# Reshaping a minibinder against a Quinella nucleoid-associated protein

The surface this minibinder covers is mostly helical and largely nonpolar. It belongs to the nucleoid-associated protein SR3Q1_09725, from unclassified Quinella, and presents leucine, phenylalanine and methionine side chains interspersed with lysines and other polar groups.

Target sequence: MAQQGFDLNAIMKQAQMLQRSFEENKARLKQETATAQVGGGMVSATVDGEKVVKEIKIAPELVQDGDVSAIEDLVVSAINAANAEMDKKISANMSAFAGNALGGLGNLGDLGNMNDLIGKFLGGGKA

Starting binder, 92 residues: SNSGKSITIEVIIKKKENGKLVEVTLNGLIKGSDVSVTTDDAELYKRFQKKMSLDVAMNFLMALILLLLSPEDAVIEFEVKGFEFELVKRVN

This is the structural model for those sequences.
Amino acid sequence: MAQQGFDLNAIMKQAQMLQRSFEENKARLKQETATAQVGGGMVSATVDGEKVVKEIKIAPELVQDGDVSAIEDLVVSAINAANAEMDKKISANMSAFAGNALGGLGNLGDLGNMNDLIGKFLGGGKA
Amino acid sequence: SNSGKSITIEVIIKKKENGKLVEVTLNGLIKGSDVSVTTDDAELYKRFQKKMSLDVAMNFLMALILLLLSPEDAVIEFEVKGFEFELVKRVN
Repeated sequence: MAQQGFDLNAIMKQAQMLQRSFEENKARLKQETATAQVGGGMVSATVDGEKVVKEIKIAPELVQDGDVSAIEDLVVSAINAANAEMDKKISANMSAFAGNALGGLGNLGDLGNMNDLIGKFLGGGKA
Repeated sequence: SNSGKSITIEVIIKKKENGKLVEVTLNGLIKGSDVSVTTDDAELYKRFQKKMSLDVAMNFLMALILLLLSPEDAVIEFEVKGFEFELVKRVN
């Protein structure tokens, strides 16, 4: 007899499509970049989604001052700030992906609660 | 609507640290309008989260999505980059 209120074959097909979308989204996210500037713009850092540092820019006037310790501190600060910006992008991406994936099931009236649960798991219990 | 229905997800995460296998457990609940996640060791989970690469975090996300997509009880177990995950969903 027909299933009573859901279709497991459709759900499994959605799961297969979801896996493909997941791999595509992950690949795209790995290539995303985030840039942060510190020291009034004198030092900037760019990282990608795998937290690989892609670029550091240091203002020539900072180099001319010759304070190596100050340069080192600003580089560390710029990298840490860029990583924080990337974390925000990753978190937003994961939240959007989960919401889109769960919404694909149709008639689940408490999809907001499921997305909220996922957010709480991934946020370390903060919410 | 899922009035009266509850969903629990237990997550056990294991990792070897300094030659010692350590484990943290998280318990998630949806019941009515109540959504909660608790853990038996918040400090350890925070430490695990700091060590999770993008690959690990995304695989954890996918496992959560797949469990929530299932209409019934389910178990997912996997290992990625030194983290072992066991996720158990129960529908009441």

The binder's second helix lies against target residues including Phe22, Met94 and Leu122, while its strands cover the target from Asn113 to Phe121. Each design below is made from the best so far, called the parent, and compared with it. All structures and binding effects here are computed, and only experiments could confirm them.

## Design 1: Met58Ile

With Met58Ile in the second helix, the modelled interface deteriorates. The parent's methionine fits among target Phe22, Lys26 and Met94, whereas the variant cannot be placed reliably. Isoleucine is also hydrophobic, but it is shorter and branches near the backbone, so reach and flexibility may matter here. Met58 stays.

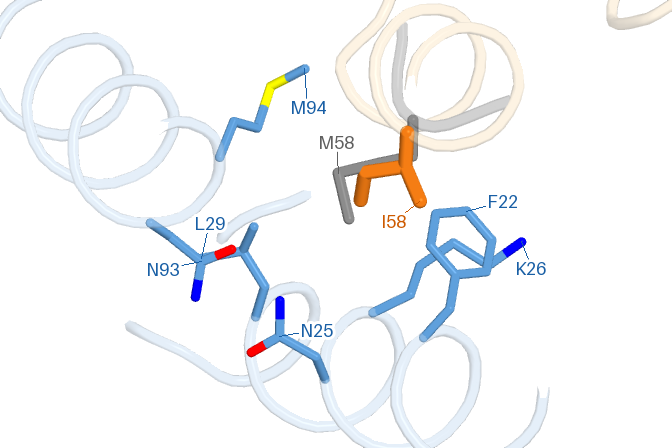
Met58Ile overlaid on the parent's pose, with the old side chain gray, the new one orange and target residues, including Phe22, Lys26 and Met94, blue. The close-ups each come from a single predicted structure, whose polar contacts are dashed; the text counts only contacts that most of the models share.

## Design 2: Leu29Thr and Val37Leu

The strand substitutions Leu29Thr and Val37Leu are together expected to enhance affinity. Binder residue 29 only grazes target Leu117 in either form, and residue 37 keeps its packing against target Lys120 and Phe121. Elsewhere, binder Leu64 loses contact with target Ile118. These contacts do not explain the gain, and both substitutions pass into the new parent.

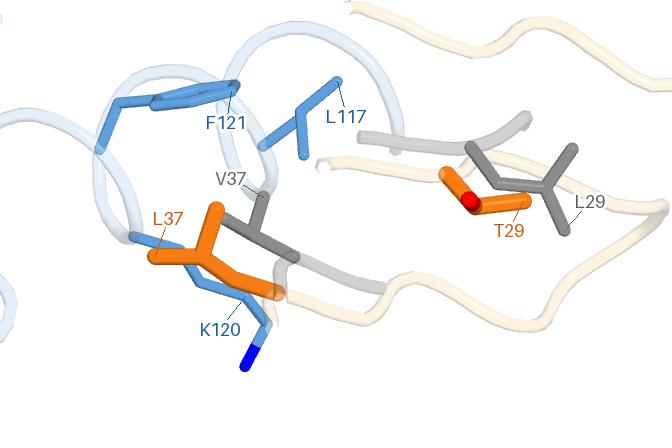
Val37Leu and Leu29Thr beside target Leu117, Lys120 and Phe121.

## Design 3: Leu66Glu and Leu69Ser

Leu66Glu and Leu69Ser, in the second helix, reduce predicted affinity. In the parent, Leu66 rests on target Leu18, and Leu69 on target Leu102 and Leu105. The variant docks differently, with Glu66 against target Phe121 and Ser69 just reaching target Gln19 and Glu23. Polar side chains probably cannot hold the helix on the target's leucines. The parent is kept.

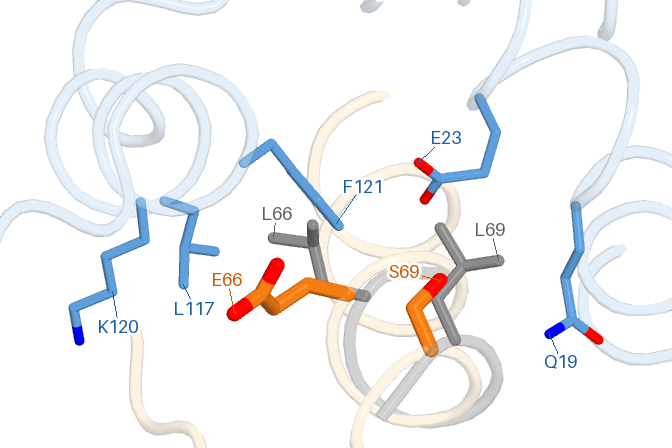
Leu69Ser and Leu66Glu, with the parent overlaid on the new pose, near target Gln19, Glu23 and Phe121.

## Design 4: Leu69Met

The modelled interface deteriorates sharply with Leu69Met. No dependable binding mode replaces the one in which leucine meets target Leu102 and Leu105. Methionine is still nonpolar, which suggests that this patch also needs leucine's branched shape. The substitution is dropped.

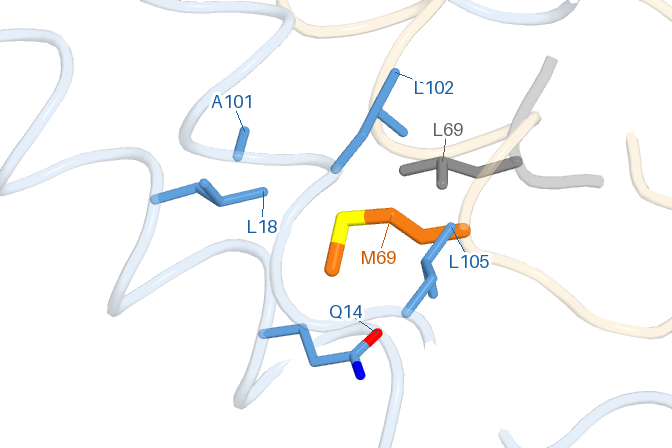
Leu69Met near target Leu18, Ala101, Leu102 and Leu105.

## Design 5: Met58Arg

Met58Arg is expected to reduce affinity greatly. The binder's position becomes uncertain once methionine no longer lies among target Phe22, Lys26 and Met94. Arginine would bring a positive charge into a largely nonpolar site near target Lys26 and Lys30, which may explain why it fares worse than isoleucine. The parent keeps Met58.

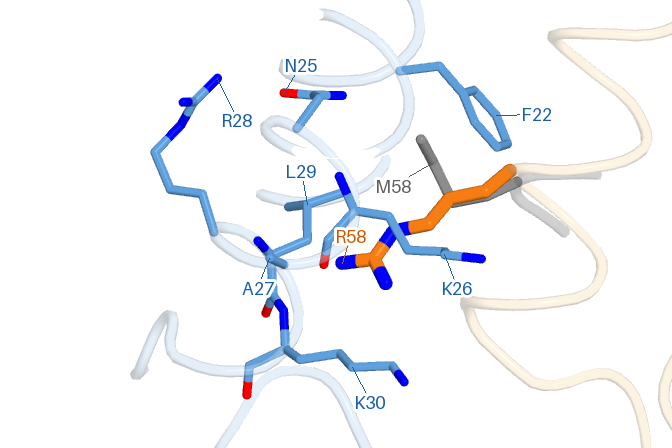
Met58Arg overlaid on the parent's pose, near target Phe22, Lys26, Leu29 and Lys30.

## Design 6: Gly28Ile and Leu69Ala

Pairing Gly28Ile with Leu69Ala makes the modelled interface deteriorate severely, leaving no convincing complex. In the parent's second strand, Gly28 lightly brushes target Leu117 and Phe121, and isoleucine might crowd that space. Alanine at 69 is probably too short to cover target Leu102 and Leu105. Either change could be responsible, and neither is kept.

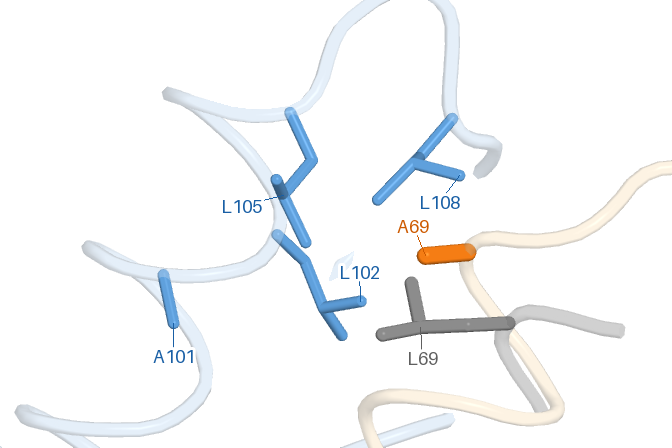
Leu69Ala facing target Ala101, Leu102, Leu105 and Leu108.

## Design 7: Asn27Gly and Leu37Pro

Predicted affinity falls steeply with Asn27Gly and Leu37Pro. The parent's Asn27 hardly meets target Phe121, while Leu37 packs against both that ring and target Lys120. The variant has no trustworthy placement. Proline lacks the backbone NH used in strand pairing and glycine adds flexibility, so the sheet itself may suffer. The parent stands.

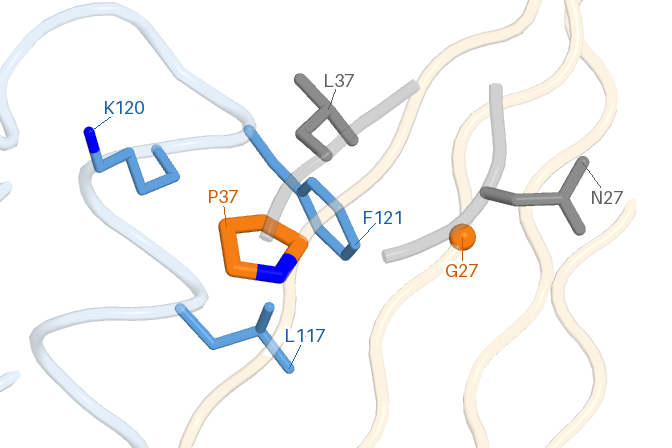
Leu37Pro and Asn27Gly with target Leu117, Lys120 and Phe121.

## Design 8: Tyr45Val and Leu64Ile

Tyr45Val with Leu64Ile is expected to reduce affinity. Tyr45, in the binder's first helix, hydrogen-bonds to the backbone of target Phe121; valine has no hydroxyl and makes no lasting contact. At binder position 64, isoleucine keeps target Phe121 but trades Leu122 for Ile118. The missing hydrogen bond is a plausible cost, though the altered packing may contribute. Both are discarded.

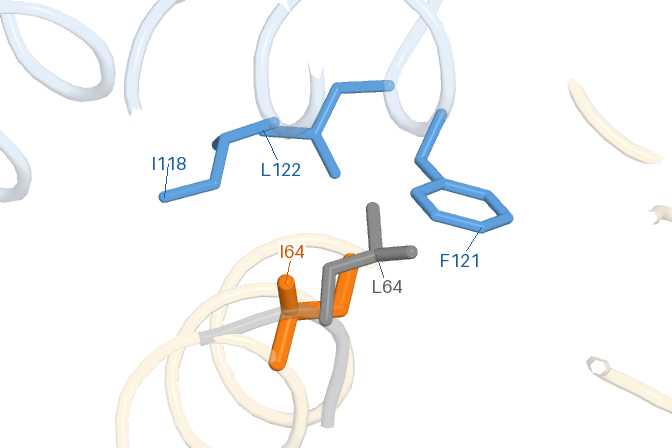
Leu64Ile beside target Ile118, Phe121 and Leu122.

## Design 9: Phe60Ile and Ile65Lys

After Phe60Ile and Ile65Lys, the modelled interface deteriorates drastically. The parent's second helix sets Phe60 against target Phe121 and Leu122, and Ile65 against target Phe97, Ala98 and Ala101. No clear docking emerges for the variant. Losing an aromatic ring and pressing a charge onto a nonpolar patch could each be costly, and the parent is retained.

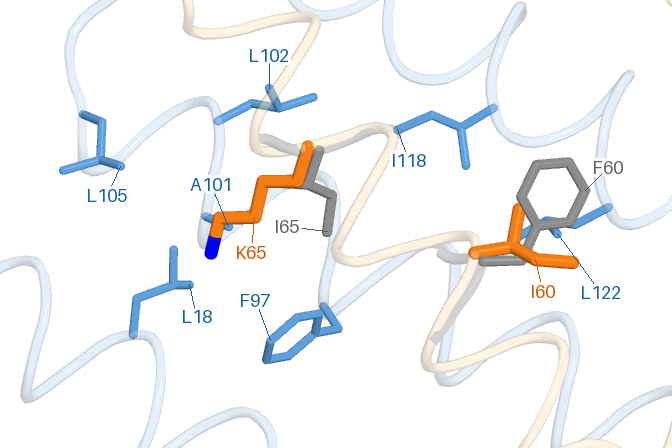
Ile65Lys and Phe60Ile overlaid on the parent's pose, near target Phe97, Ala101, Ile118 and Leu122.

## Design 10: Leu68Ala

With Leu68Ala, the modelled interface improves. Leucine at this second-helix position touches target Met114 and Ile118, while alanine keeps only Met114. However, binder Ile7 now reaches target Met114, and binder Leu64 regains target Ile118. The smaller side chain apparently lets other residues settle closer, a reminder to look beyond the substituted position. Ala68 is carried forward.

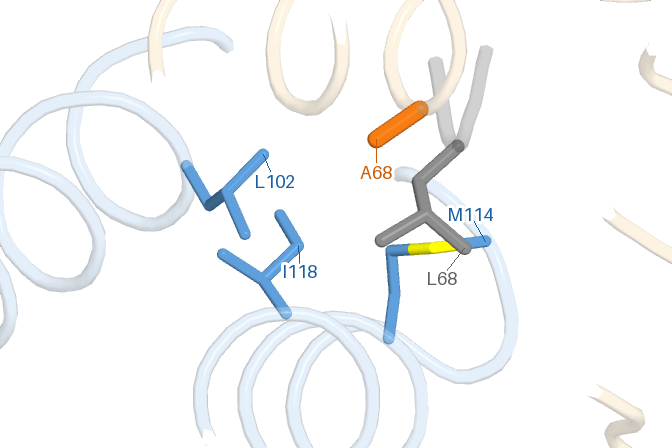
Leu68Ala with target Leu102, Met114 and Ile118.

## Design 11: Leu37Val and Phe60Tyr

Leu37Val and Phe60Tyr leave predicted affinity about the same. Val37 keeps target Lys120 and Phe121 and adds Leu117 and Gly125, while binder Ile9 and Tyr45 gain target Leu117 and Gly124, respectively. Meanwhile, the more polar Tyr60 only skims target Phe121, and binder positions 60, 61 and 64 all lose target Leu122. Gains and losses may cancel, and the parent is unchanged.

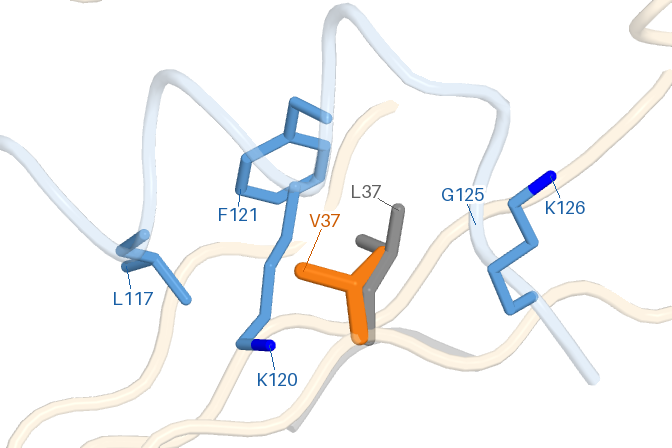
Leu37Val near target Leu117, Lys120, Phe121 and Gly125.

## Design 12: Leu69Asp

Leu69Asp is expected to reduce affinity severely. Leucine's packing on target Leu102 and Leu105 gives way to an unresolved binding mode. Burying a carboxylate there would strip away its water without offering a polar partner, a likely reason for the loss. Leu69 remains.

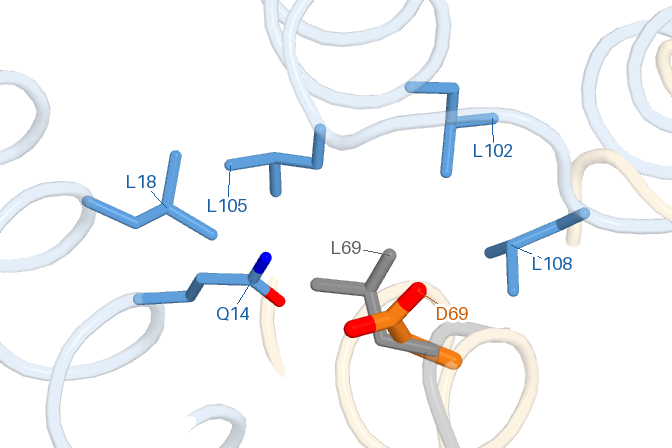
Leu69Asp overlaid on the parent's pose, among target Leu18, Leu102, Leu105 and Leu108.

## Design 13: Leu37Val and Lys81Glu

The modelled interface holds steady under Leu37Val and Lys81Glu. Valine preserves the contacts with target Lys120 and Phe121, and binder Ile9 picks up target Leu117. Binder residue 81 sits in a loop with no persistent target contact in either form, so its charge probably matters little. Neither substitution is adopted.

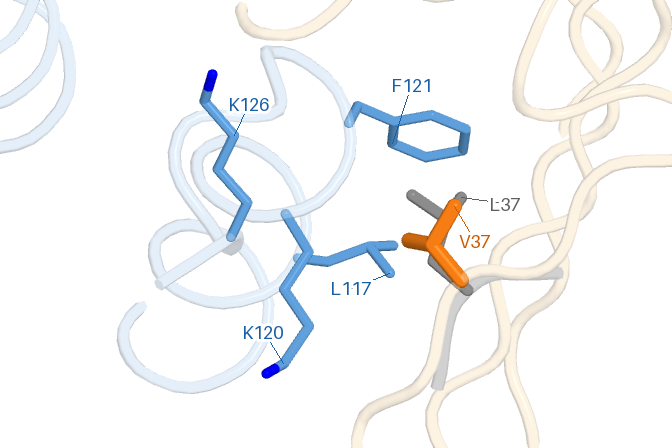
Leu37Val beside target Leu117, Lys120, Phe121 and Lys126.

## Design 14: Val11Leu and Leu37Glu

Combining Val11Leu with Leu37Glu causes a large drop in predicted affinity. Glu37 still lies against target Lys120 and Phe121, but residue 11, in the binder's first strand, loses Phe121. Binder Asp55 also loses its salt bridge to target Lys30, and binder Leu64 leaves target Leu122.

New contacts, from binder Ile9 to target Leu117 and from binder Gln49 to the backbone of target Phe121, evidently fail to compensate. Extra bulk or charge beside that aromatic ring may shift the wider interface. The parent is kept.

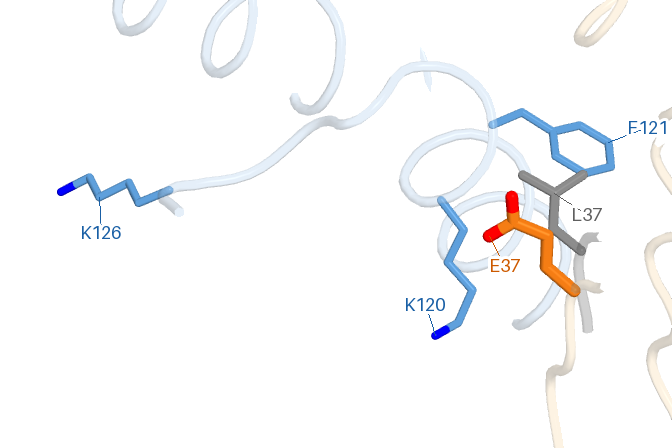
Leu37Glu with target Lys120, Phe121 and Lys126.

## Design 15: Ile30Leu and Asn59Asp

Ile30Leu and Asn59Asp are expected to enhance affinity. In the second helix, Asn59 only grazes target Phe22 and Lys26, whereas the similarly sized but charged aspartate forms a salt bridge with Lys26. In the second strand, Leu30 keeps target Asn113 and Met114 but gives up Leu117. The charge pairing is an appealing explanation, although neither change is tested alone. Both enter the parent.

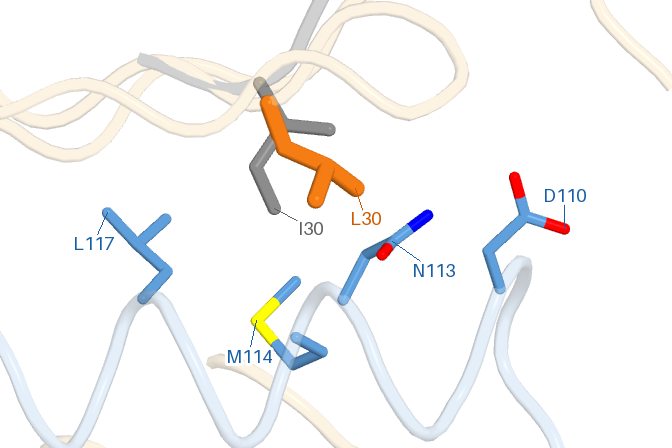
Ile30Leu near target Asp110, Asn113, Met114 and Leu117.

## Design 16: Leu37Val

On its own, Leu37Val makes no appreciable difference to predicted affinity. Either side chain covers target Lys120 and Phe121, so Leu37 stays. This cautions against crediting leucine alone for the gain in design 2, although the binder has changed since then.

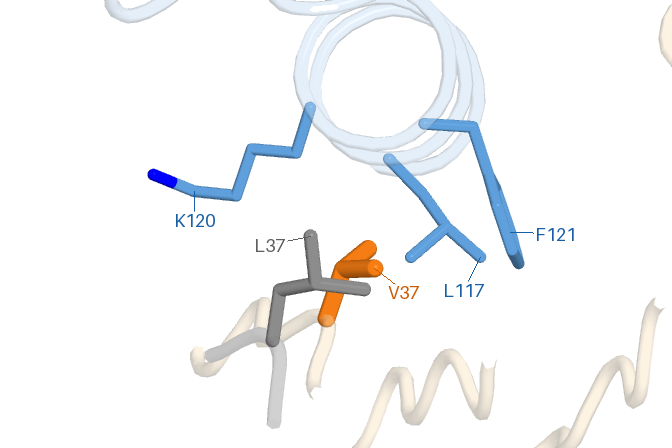
Leu37Val against target Leu117, Lys120 and Phe121.

## Design 17: Ile9Asp and Tyr45Ile

With Ile9Asp and Tyr45Ile, the modelled interface deteriorates greatly, and the binder has no reliable position. Both parent residues engage target Phe121, Ile9 by packing from the first strand and Tyr45 by hydrogen-bonding to its backbone. Aspartate would put charge into a nonpolar setting, and isoleucine cannot supply that bond, so both may contribute. Neither is retained.

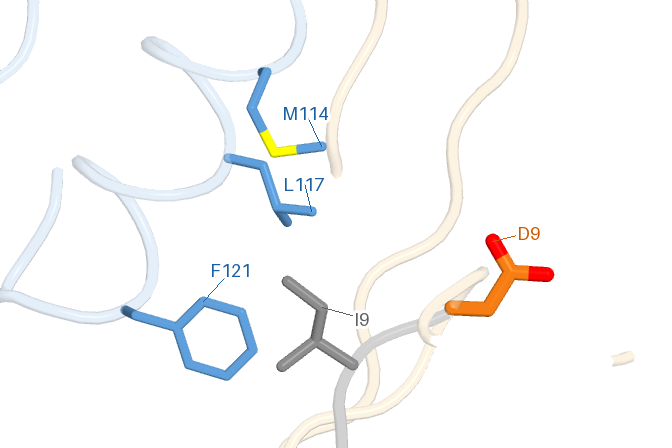
Ile9Asp overlaid on the parent's pose, near target Met114, Leu117 and Phe121.

## Design 18: Leu37Val and Thr39Ala

Expected affinity is essentially unchanged by Leu37Val and Thr39Ala, both in the third strand. Valine again maintains packing on target Lys120 and Phe121. Neither threonine nor alanine at 39 consistently touches the target, which fits the neutral result. The parent stays.

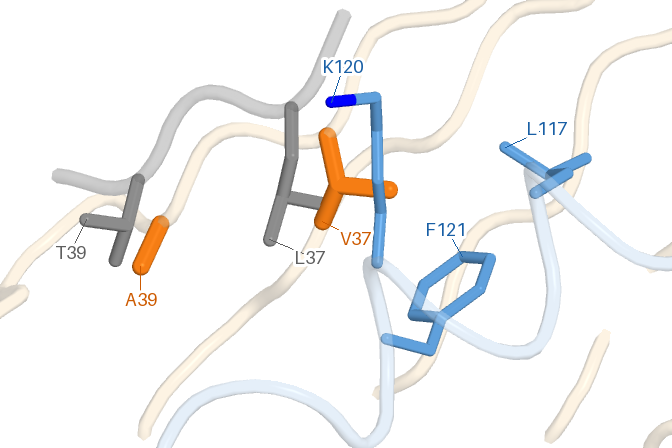
Leu37Val and Thr39Ala with target Leu117, Lys120 and Phe121.

## What the predictions favor

The best binder overall is design 15, whose modelled interface is confidently placed and much improved over the start. It carries Leu29Thr, Ile30Leu, Val37Leu, Asn59Asp and Leu68Ala.

Final sequence: SNSGKSITIEVIIKKKENGKLVEVTLNGTLKGSDVSLTTDDAELYKRFQKKMSLDVAMDFLMALILLALSPEDAVIEFEVKGFEFELVKRVN

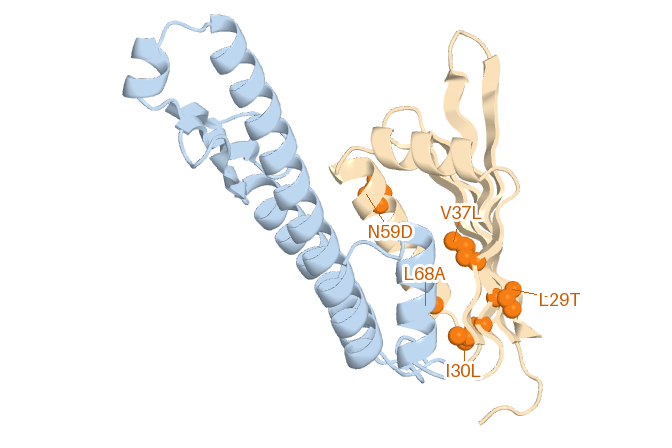
The whole final complex, with the target pale blue, the binder pale orange and side chains that differ from the start as orange spheres.

The predictions favor a binder helix with a closely fitted hydrophobic face. Binder Met58 suits the site formed by target Phe22, Lys26 and Met94, and binder Leu69 suits target Leu102, Leu105 and Leu108; even the nonpolar replacements tried at these positions reduce predicted affinity. Between them, binder Phe60, Leu61, Met62, Leu64 and Ile65 continue the nonpolar face, with a small alanine preferred over leucine at 68. Acidic side chains fit at binder positions 55 and 59, where they pair with target Lys30 and Lys26.

Around target Phe121, the favored arrangement has aliphatic side chains at binder positions 9, 11, 26 and 37, with leucine or valine serving equally at 37, and binder Tyr45 supplying a hydrogen bond to the target backbone. Much of this evidence comes from paired substitutions, so individual preferences are less certain. The predictions argue against proline in the contacting strands, loss of that tyrosine, and charged side chains on the target's nonpolar patches.